Researcher: The target is a SWIM-type domain-containing protein from Haliscomenobacter: MGVPFYLAEMEDTFSRDVLIAGEDLWLDGALVGLEEYRYRWTAKVYAGRIEQVSLKLRGDEVIAISCTCPVKGLCAHLAALVMAVQERVEES

The starting design is a 91-residue minibinder: SRRKREVRAIRELIGEMKAREMKDMSEKEKRYLIFRAYQEVRRLERAGMSEEEIVAYSEYKKNRATSAIDRLFYKIAIAIARLIYRLRRNQ

Co-folded model of the target and the binder:
Amino acid sequence: MGVPFYLAEMEDTFSRDVLIAGEDLWLDGALVGLEEYRYRWTAKVYAGRIEQVSLKLRGDEVIAISCTCPVKGLCAHLAALVMAVQERVEES
Amino acid sequence: SRRKREVRAIRELIGEMKAREMKDMSEKEKRYLIFRAYQEVRRLERAGMSEEEIVAYSEYKKNRATSAIDRLFYKIAIAIARLIYRLRRNQ
Repeated sequence: MGVPFYLAEMEDTFSRDVLIAGEDLWLDGALVGLEEYRYRWTAKVYAGRIEQVSLKLRGDEVIAISCTCPVKGLCAHLAALVMAVQERVEES
Repeated sequence: SRRKREVRAIRELIGEMKAREMKDMSEKEKRYLIFRAYQEVRRLERAGMSEEEIVAYSEYKKNRATSAIDRLFYKIAIAIARLIYRLRRNQ
């Protein structure tokens, strides 16, 4: 159901429209409160509603995802989370 | 952040490009093409390529491309590589 995928594969994993919407959310700062604990990354995404998003990494592989939005699977909120996680990992 | 600054700069750069292939593209199509071209540059960076290697590789791919959209893709990738490395040098 969308997992597993490597962080570097996200552009081939998420659909075109979802990537565009996720990039806008990420770029506009809609994703806040990014925290990591034991390879689980969580955040809130403000996009009309407030959604809770999470993913779990095994190395550089996303092995679990969750979002409170109605979309089953790979939504724009999760795309924004993946972009934020990539950014954080690249900065460390 | 650096990456957010790069994305904003890239959108401005491509918004100023005049390419025949872009005349009939929607803004969504342009946005997607820009997104994929930036990701290609980042992929090449992760593979250890320098600015000049990225440009040379992209020039090679552009010259061998058989579709107008693929040629445009690599033209954008070259422009992106030159822009982001210029930005990084000026920090």

How does it sit?

Modeller: All structures and outcomes here are computed predictions, not measurements. Two binder helices face an acidic surface with hydrophobic patches. On helix 1, K4 and V7 cover target W26 and L27, while R3 pairs with target E90, and R11 with target E23 and D24. On helix 2, F35 nestles against target E11, L19, E23 and M83, flanked by salt bridges.

Researcher: How would R3E+I10V+E51A fare?

Modeller: Likely worse than the start. R3's bridge gives way to a glutamate near target E87 and E90, suggesting repulsion that new bridges elsewhere don't offset. Binder positions 10 and 51 make no steady contact.

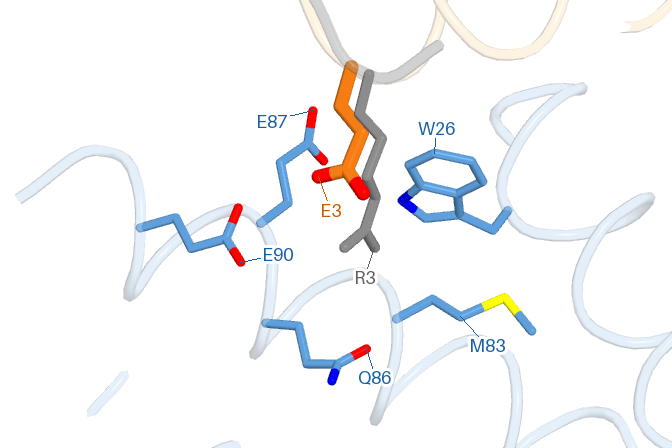
R3E beside target W26, E87 and E90, with the old side chain gray, the new orange and the target's residues blue. Only one of the repeated predictions is pictured each time, with dashes for its possible hydrogen bonds; the discussion ignores those that don't recur across predictions.

Researcher: Does S1M+R3K+Q39I reduce affinity?

Modeller: Yes, predicted affinity falls sharply, and no reliable pose emerges. Originally, S1 hydrogen-bonds to target E87 and Q39 touches target E11. Hydrophobic replacements may suit those acids poorly, but R3K could also contribute.

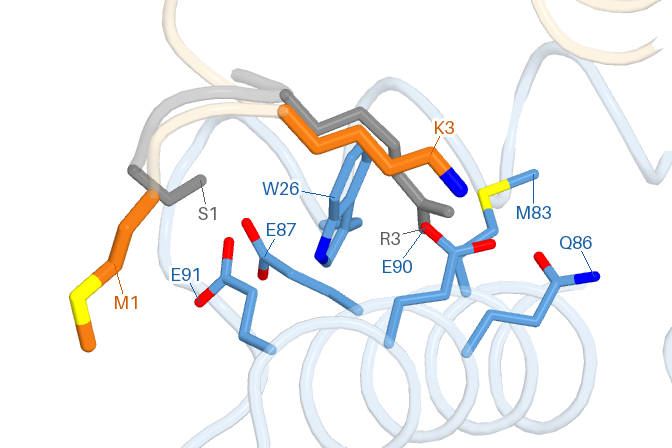
R3K and S1M near target W26, E87 and E90.

Researcher: Would S1K+Y32D hold the target more firmly?

Modeller: No, far less firmly in the prediction, with the placement uncertain. Y32 on helix 2 lies against target R16. Aspartate removes that ring and adds negative charge facing an acidic target, a possible cause alongside S1K.

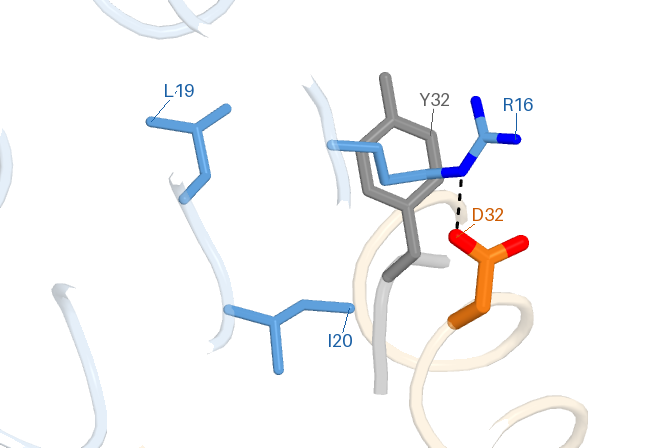
Y32D with target R16, L19 and I20.

Researcher: Does R31K+F35N leave binding unchanged?

Modeller: No, modelled binding drops steeply, without a dependable pose. Lysine keeps the charge R31 offers target D24, though not its geometry, and small, polar asparagine probably cannot fill F35's place.

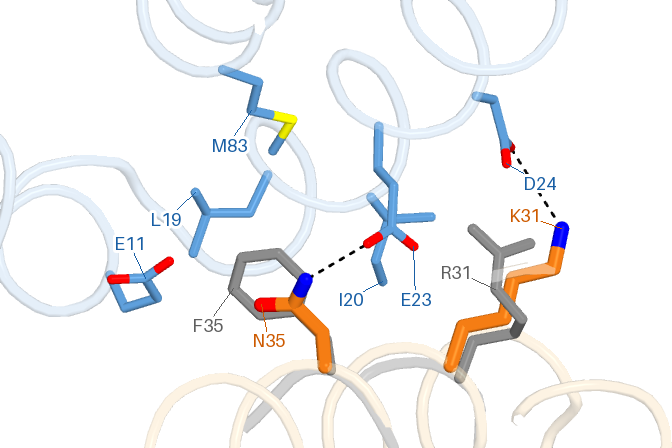
F35N and R31K with target L19, E23, D24 and M83.

Researcher: Is R3I+R11Y+F35K a stronger binder or a weaker one?

Modeller: A much weaker one is predicted, with no clear docking position. Two bridging arginines disappear, and a charge replaces the ring against target L19 and M83. Any of these could hurt.

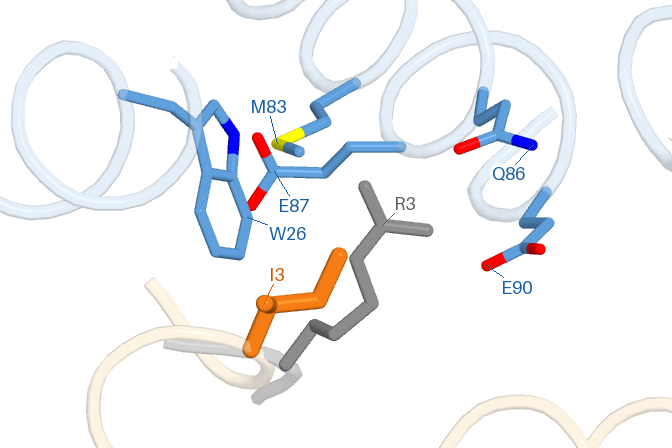
R3I laid onto the earlier pose, near target W26 and E90.

Researcher: How would the binder fare with R36Q+Q39Y?

Modeller: Likely worse. The pose shifts: position 36 trades its bridge to target D12 for a hydrogen bond to target D17, and Y39 reaches target L19, I20 and E23. Helix 1 gains salt bridges, but K4's hydrogen bond and V7's packing with target W26 vanish, perhaps outweighing the gains.

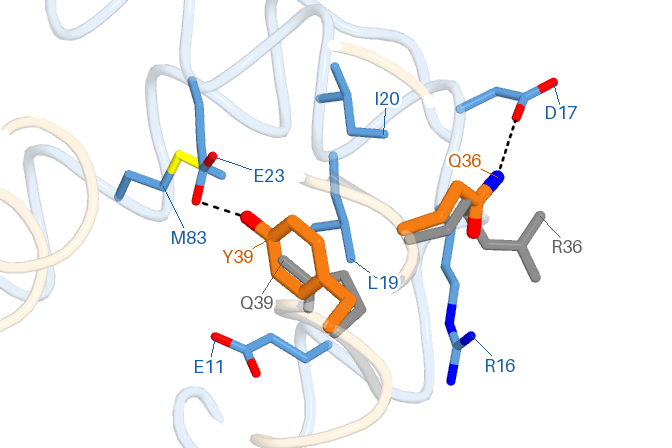
Q39Y and R36Q near target D17, L19 and E23, with the old binder laid onto the new pose.

Researcher: Does V7I+R11Y lower affinity?

Modeller: Yes, computed affinity decreases greatly. I7 still covers target W26 and L27. Y11 hydrogen-bonds to target E23, but a neutral ring cannot replace arginine's salt bridges, which may explain the loss.

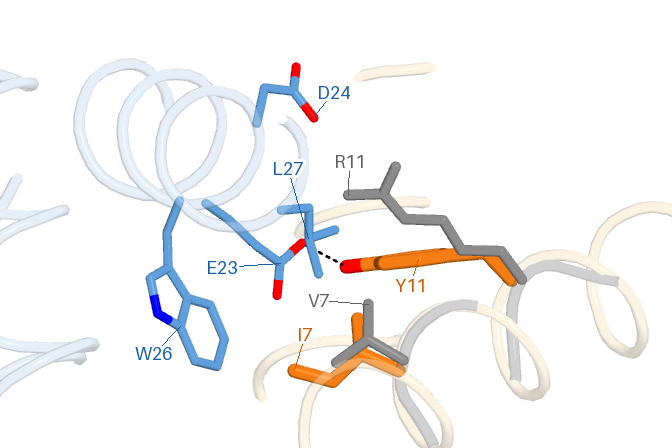
V7I and R11Y with target E23, D24, W26 and L27.

Researcher: Would L13E+S58A give a firmer hold?

Modeller: Yes, a firmer hold is predicted, making this the running best. Neither position, on helices 1 and 3, steadily touches the target. K28 gains packing against target D17, and R31 a hydrogen bond to target I20's backbone, so the effect seems indirect.

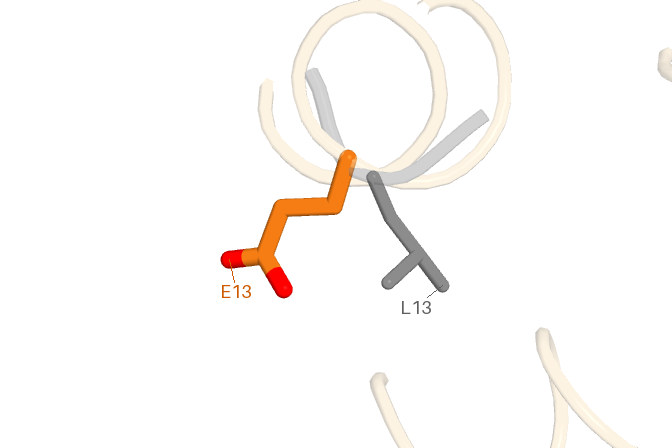
L13E, with no target residue close enough to draw.

Researcher: On that background, does K4V+R42H leave binding unchanged?

Modeller: No, predicted binding goes far down. V4 keeps lysine's packing but loses the hydrogen bond to target W26's backbone. On helix 2, H42 offers target E90 a hydrogen bond instead of a salt bridge. Both remove positive charge, probably costly here.

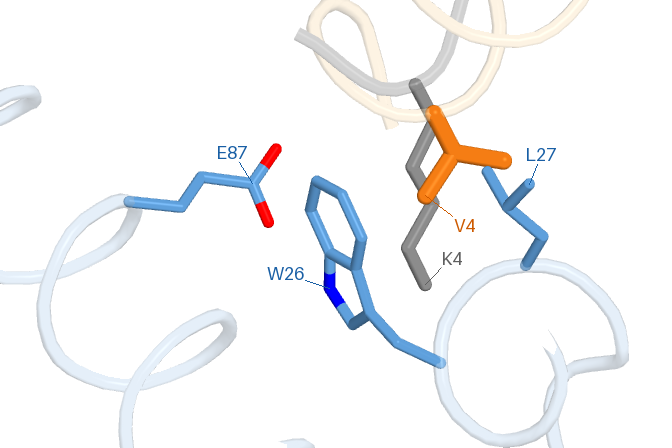
K4V with target W26, L27 and E87.

Researcher: Is R11M+Y32G stronger or weaker than the running best?

Modeller: Far weaker, as modelled, and its pose is unresolved. Methionine cannot form R11's salt bridges, while glycine removes the ring against target R16 and may loosen helix 2.

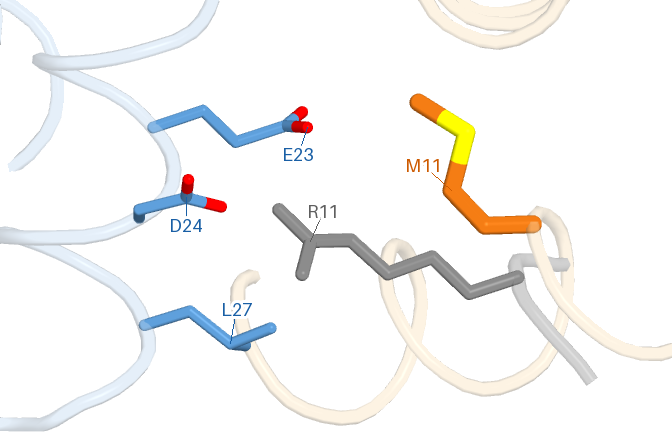
R11M laid onto the earlier pose, near target E23, D24 and L27.

Researcher: How would R3M+R31N compare?

Modeller: Likely much worse. M3 still touches target W26, and N31 target I20, but their bridges to target E90 and D24 go, as does K28's to target D17. Packing apparently cannot compensate, even with R46 now bridging target E90.

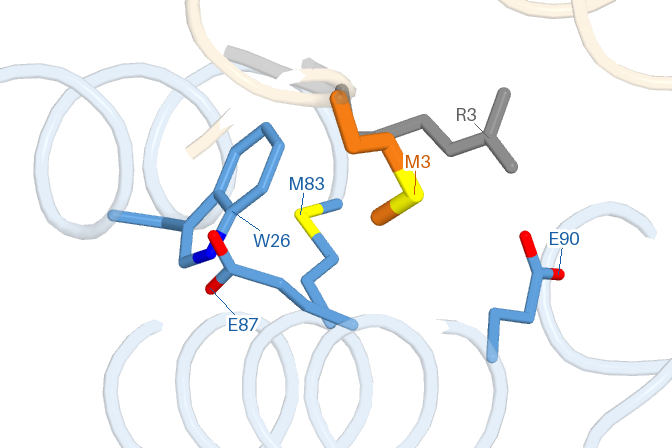
R3M with target W26, E87 and E90.

Researcher: Does A9I+R36A+R46A reduce affinity?

Modeller: No, predicted affinity increases, and this becomes the running best. A36 gives up the bridge to target D12 and only grazes target E11, while I9 and A46 make no steady contact. Y32 now reaches target L19, F35 target M10, and Q39 target A8's backbone. Trimming the arginines may let helix 2 settle better, though no mutation is isolated.

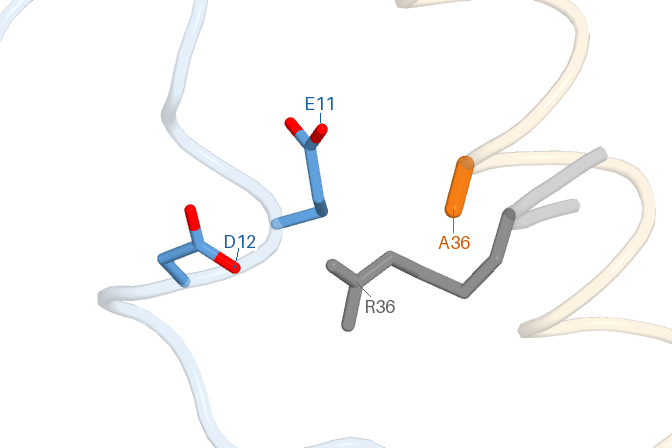
R36A with target E11 and D12.

Researcher: Would adding R42Y+R43I tighten the hold?

Modeller: No, the expected hold is far looser. Both helix 2 replacements keep some packing, but the bridges to target E90 and E11 disappear, along with hydrogen bonds to target A8's backbone. This stretch seems to need charged partners.

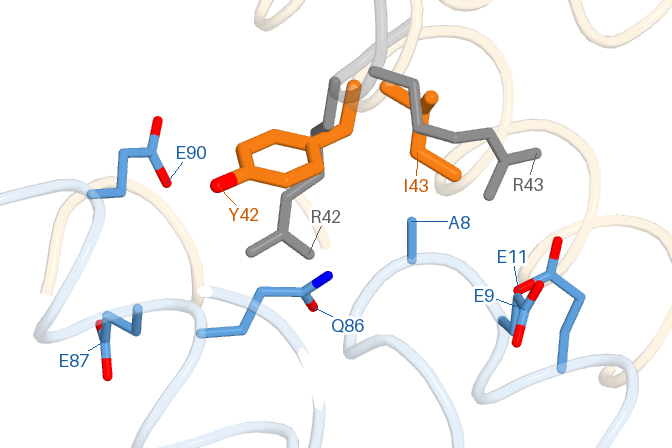
R42Y and R43I with target A8, E11, Q86 and E90.

Researcher: Is binding unchanged with K4R+A36I?

Modeller: No, computed binding falls a long way. R4 gains a bridge to target E87 but loses the hydrogen bond to target W26's backbone. I36 presses on target E11, while F35 loses target M10 and E11, perhaps displaced by the added bulk.

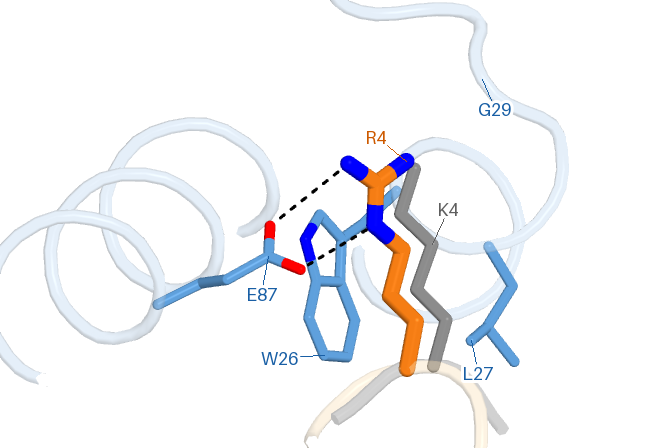
K4R with target W26, L27 and E87.

Researcher: Which describes I9A+A36R, stronger or weaker?

Modeller: Much weaker, by prediction. The bridge to target D12 returns, but F35 loses target M10, and Q39 and R43 lose their hydrogen bonds to target A8. Since A46 remains, the earlier gain probably depends on I9, A36 or both.

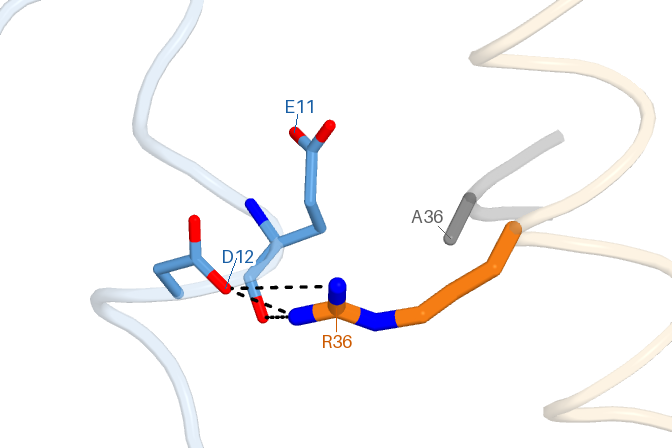
A36R with target E11 and D12.

Researcher: How would R31M+Y32D fare?

Modeller: Likely far worse, with no trustworthy pose. In the running best, R31 bridges target E23 and D24, and Y32 covers target R16 and L19. Losing a positive charge and swapping a ring for an acid plausibly undermines both sites.

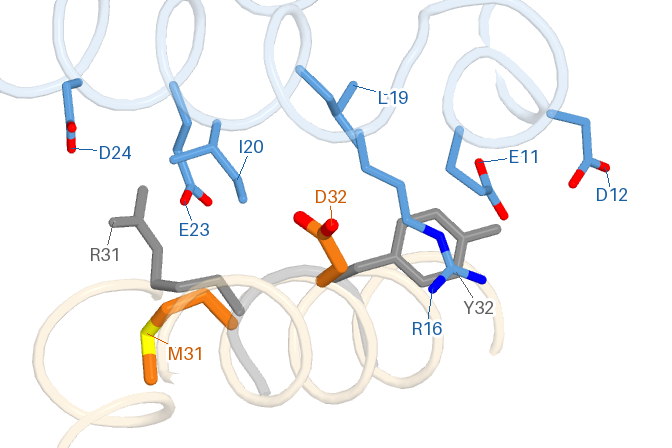
Y32D and R31M laid onto the earlier pose, near target R16, L19, E23 and D24.

Researcher: Does V7K+A36Y reduce affinity?

Modeller: Yes, modelled affinity drops greatly, and the binder cannot be placed reliably. Lysine brings charge to where valine meets hydrophobic target W26 and L27, and tyrosine may crowd target E11.

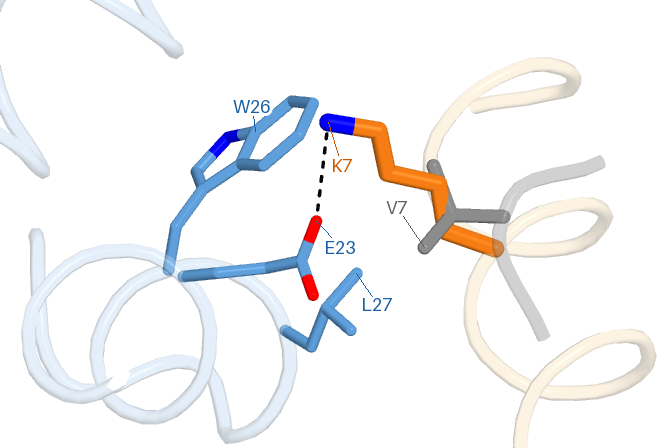
V7K with target E23, W26 and L27.

Researcher: Would V7F+R31M+Y32Q grip more firmly?

Modeller: No, the predicted grip is far weaker and the pose uncertain. R31's charge and Y32's ring are again removed, so whether position 7 tolerates phenylalanine remains unclear.

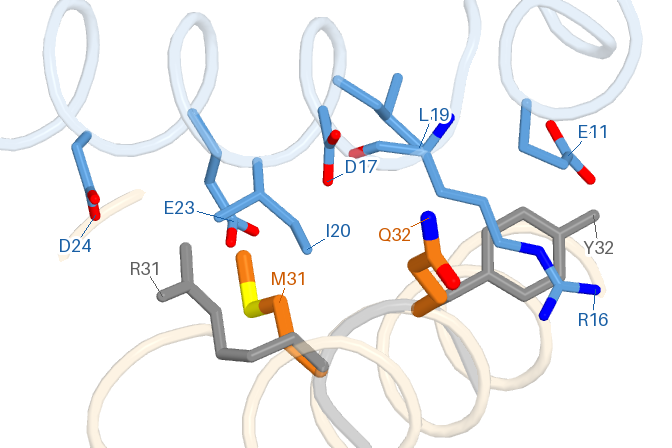
R31M and Y32Q laid onto the earlier pose, near target R16, L19, E23 and D24.

Researcher: Does E16A+K28L leave binding unchanged?

Modeller: No, predicted binding goes up, giving a new running best. On helix 2, L28 loses the bridge to target D17 but lies against target R16, D17 and I20. Hydrophobic packing may suit this edge better, although E16A, without steady contact, could help indirectly.

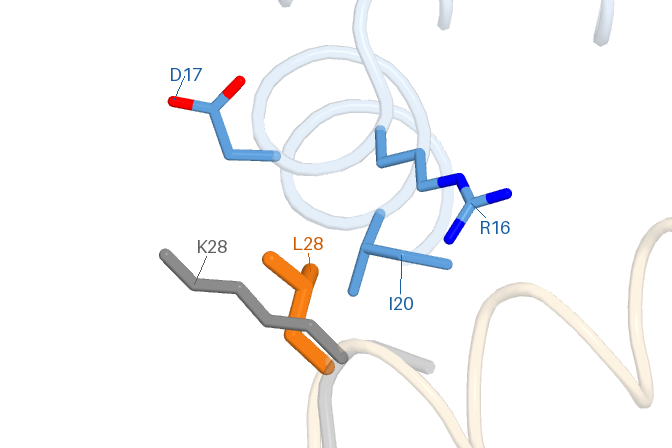
K28L with target R16, D17 and I20.

Researcher: Which design is best overall?

Modeller: The one carrying A9I+L13E+E16A+K28L+R36A+R46A+S58A, predicted to bind far better than the start, with a confidently modelled interface: SRRKREVRIIREEIGAMKAREMKDMSELEKRYLIFAAYQEVRRLEAAGMSEEEIVAYAEYKKNRATSAIDRLFYKIAIAIARLIYRLRRNQ

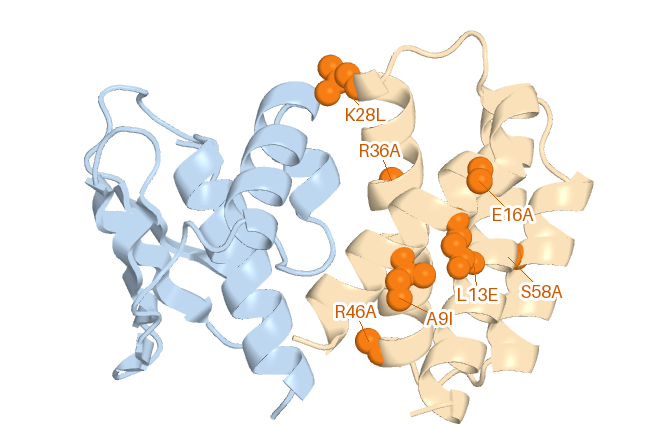
The final complex, with the target pale blue, the binder pale orange and side chains that differ from the start as orange spheres.

Researcher: What does this target want from a binder?

Modeller: The predictions favor hydrophobic contacts bordered by positive charge, though grouped mutations leave individual roles inferred. The packing comes from compact V7 on target W26 and L27, aromatic Y32 on target R16 and L19, F35 among target M10, L19 and M83, and leucine at binder position 28.

Arginines suit binder positions 3 and 42 facing target E90, 11 and 31 facing target D24, and 43 facing target E11. K4 and Q39 add hydrogen bonds to the target's backbone.

The predictions disfavor acids at binder positions 3 and 32, neutral replacements for those arginines, and loss of either ring. They favor a small side chain at binder position 36, where a salt bridge seems worth less than a close fit of helix 2.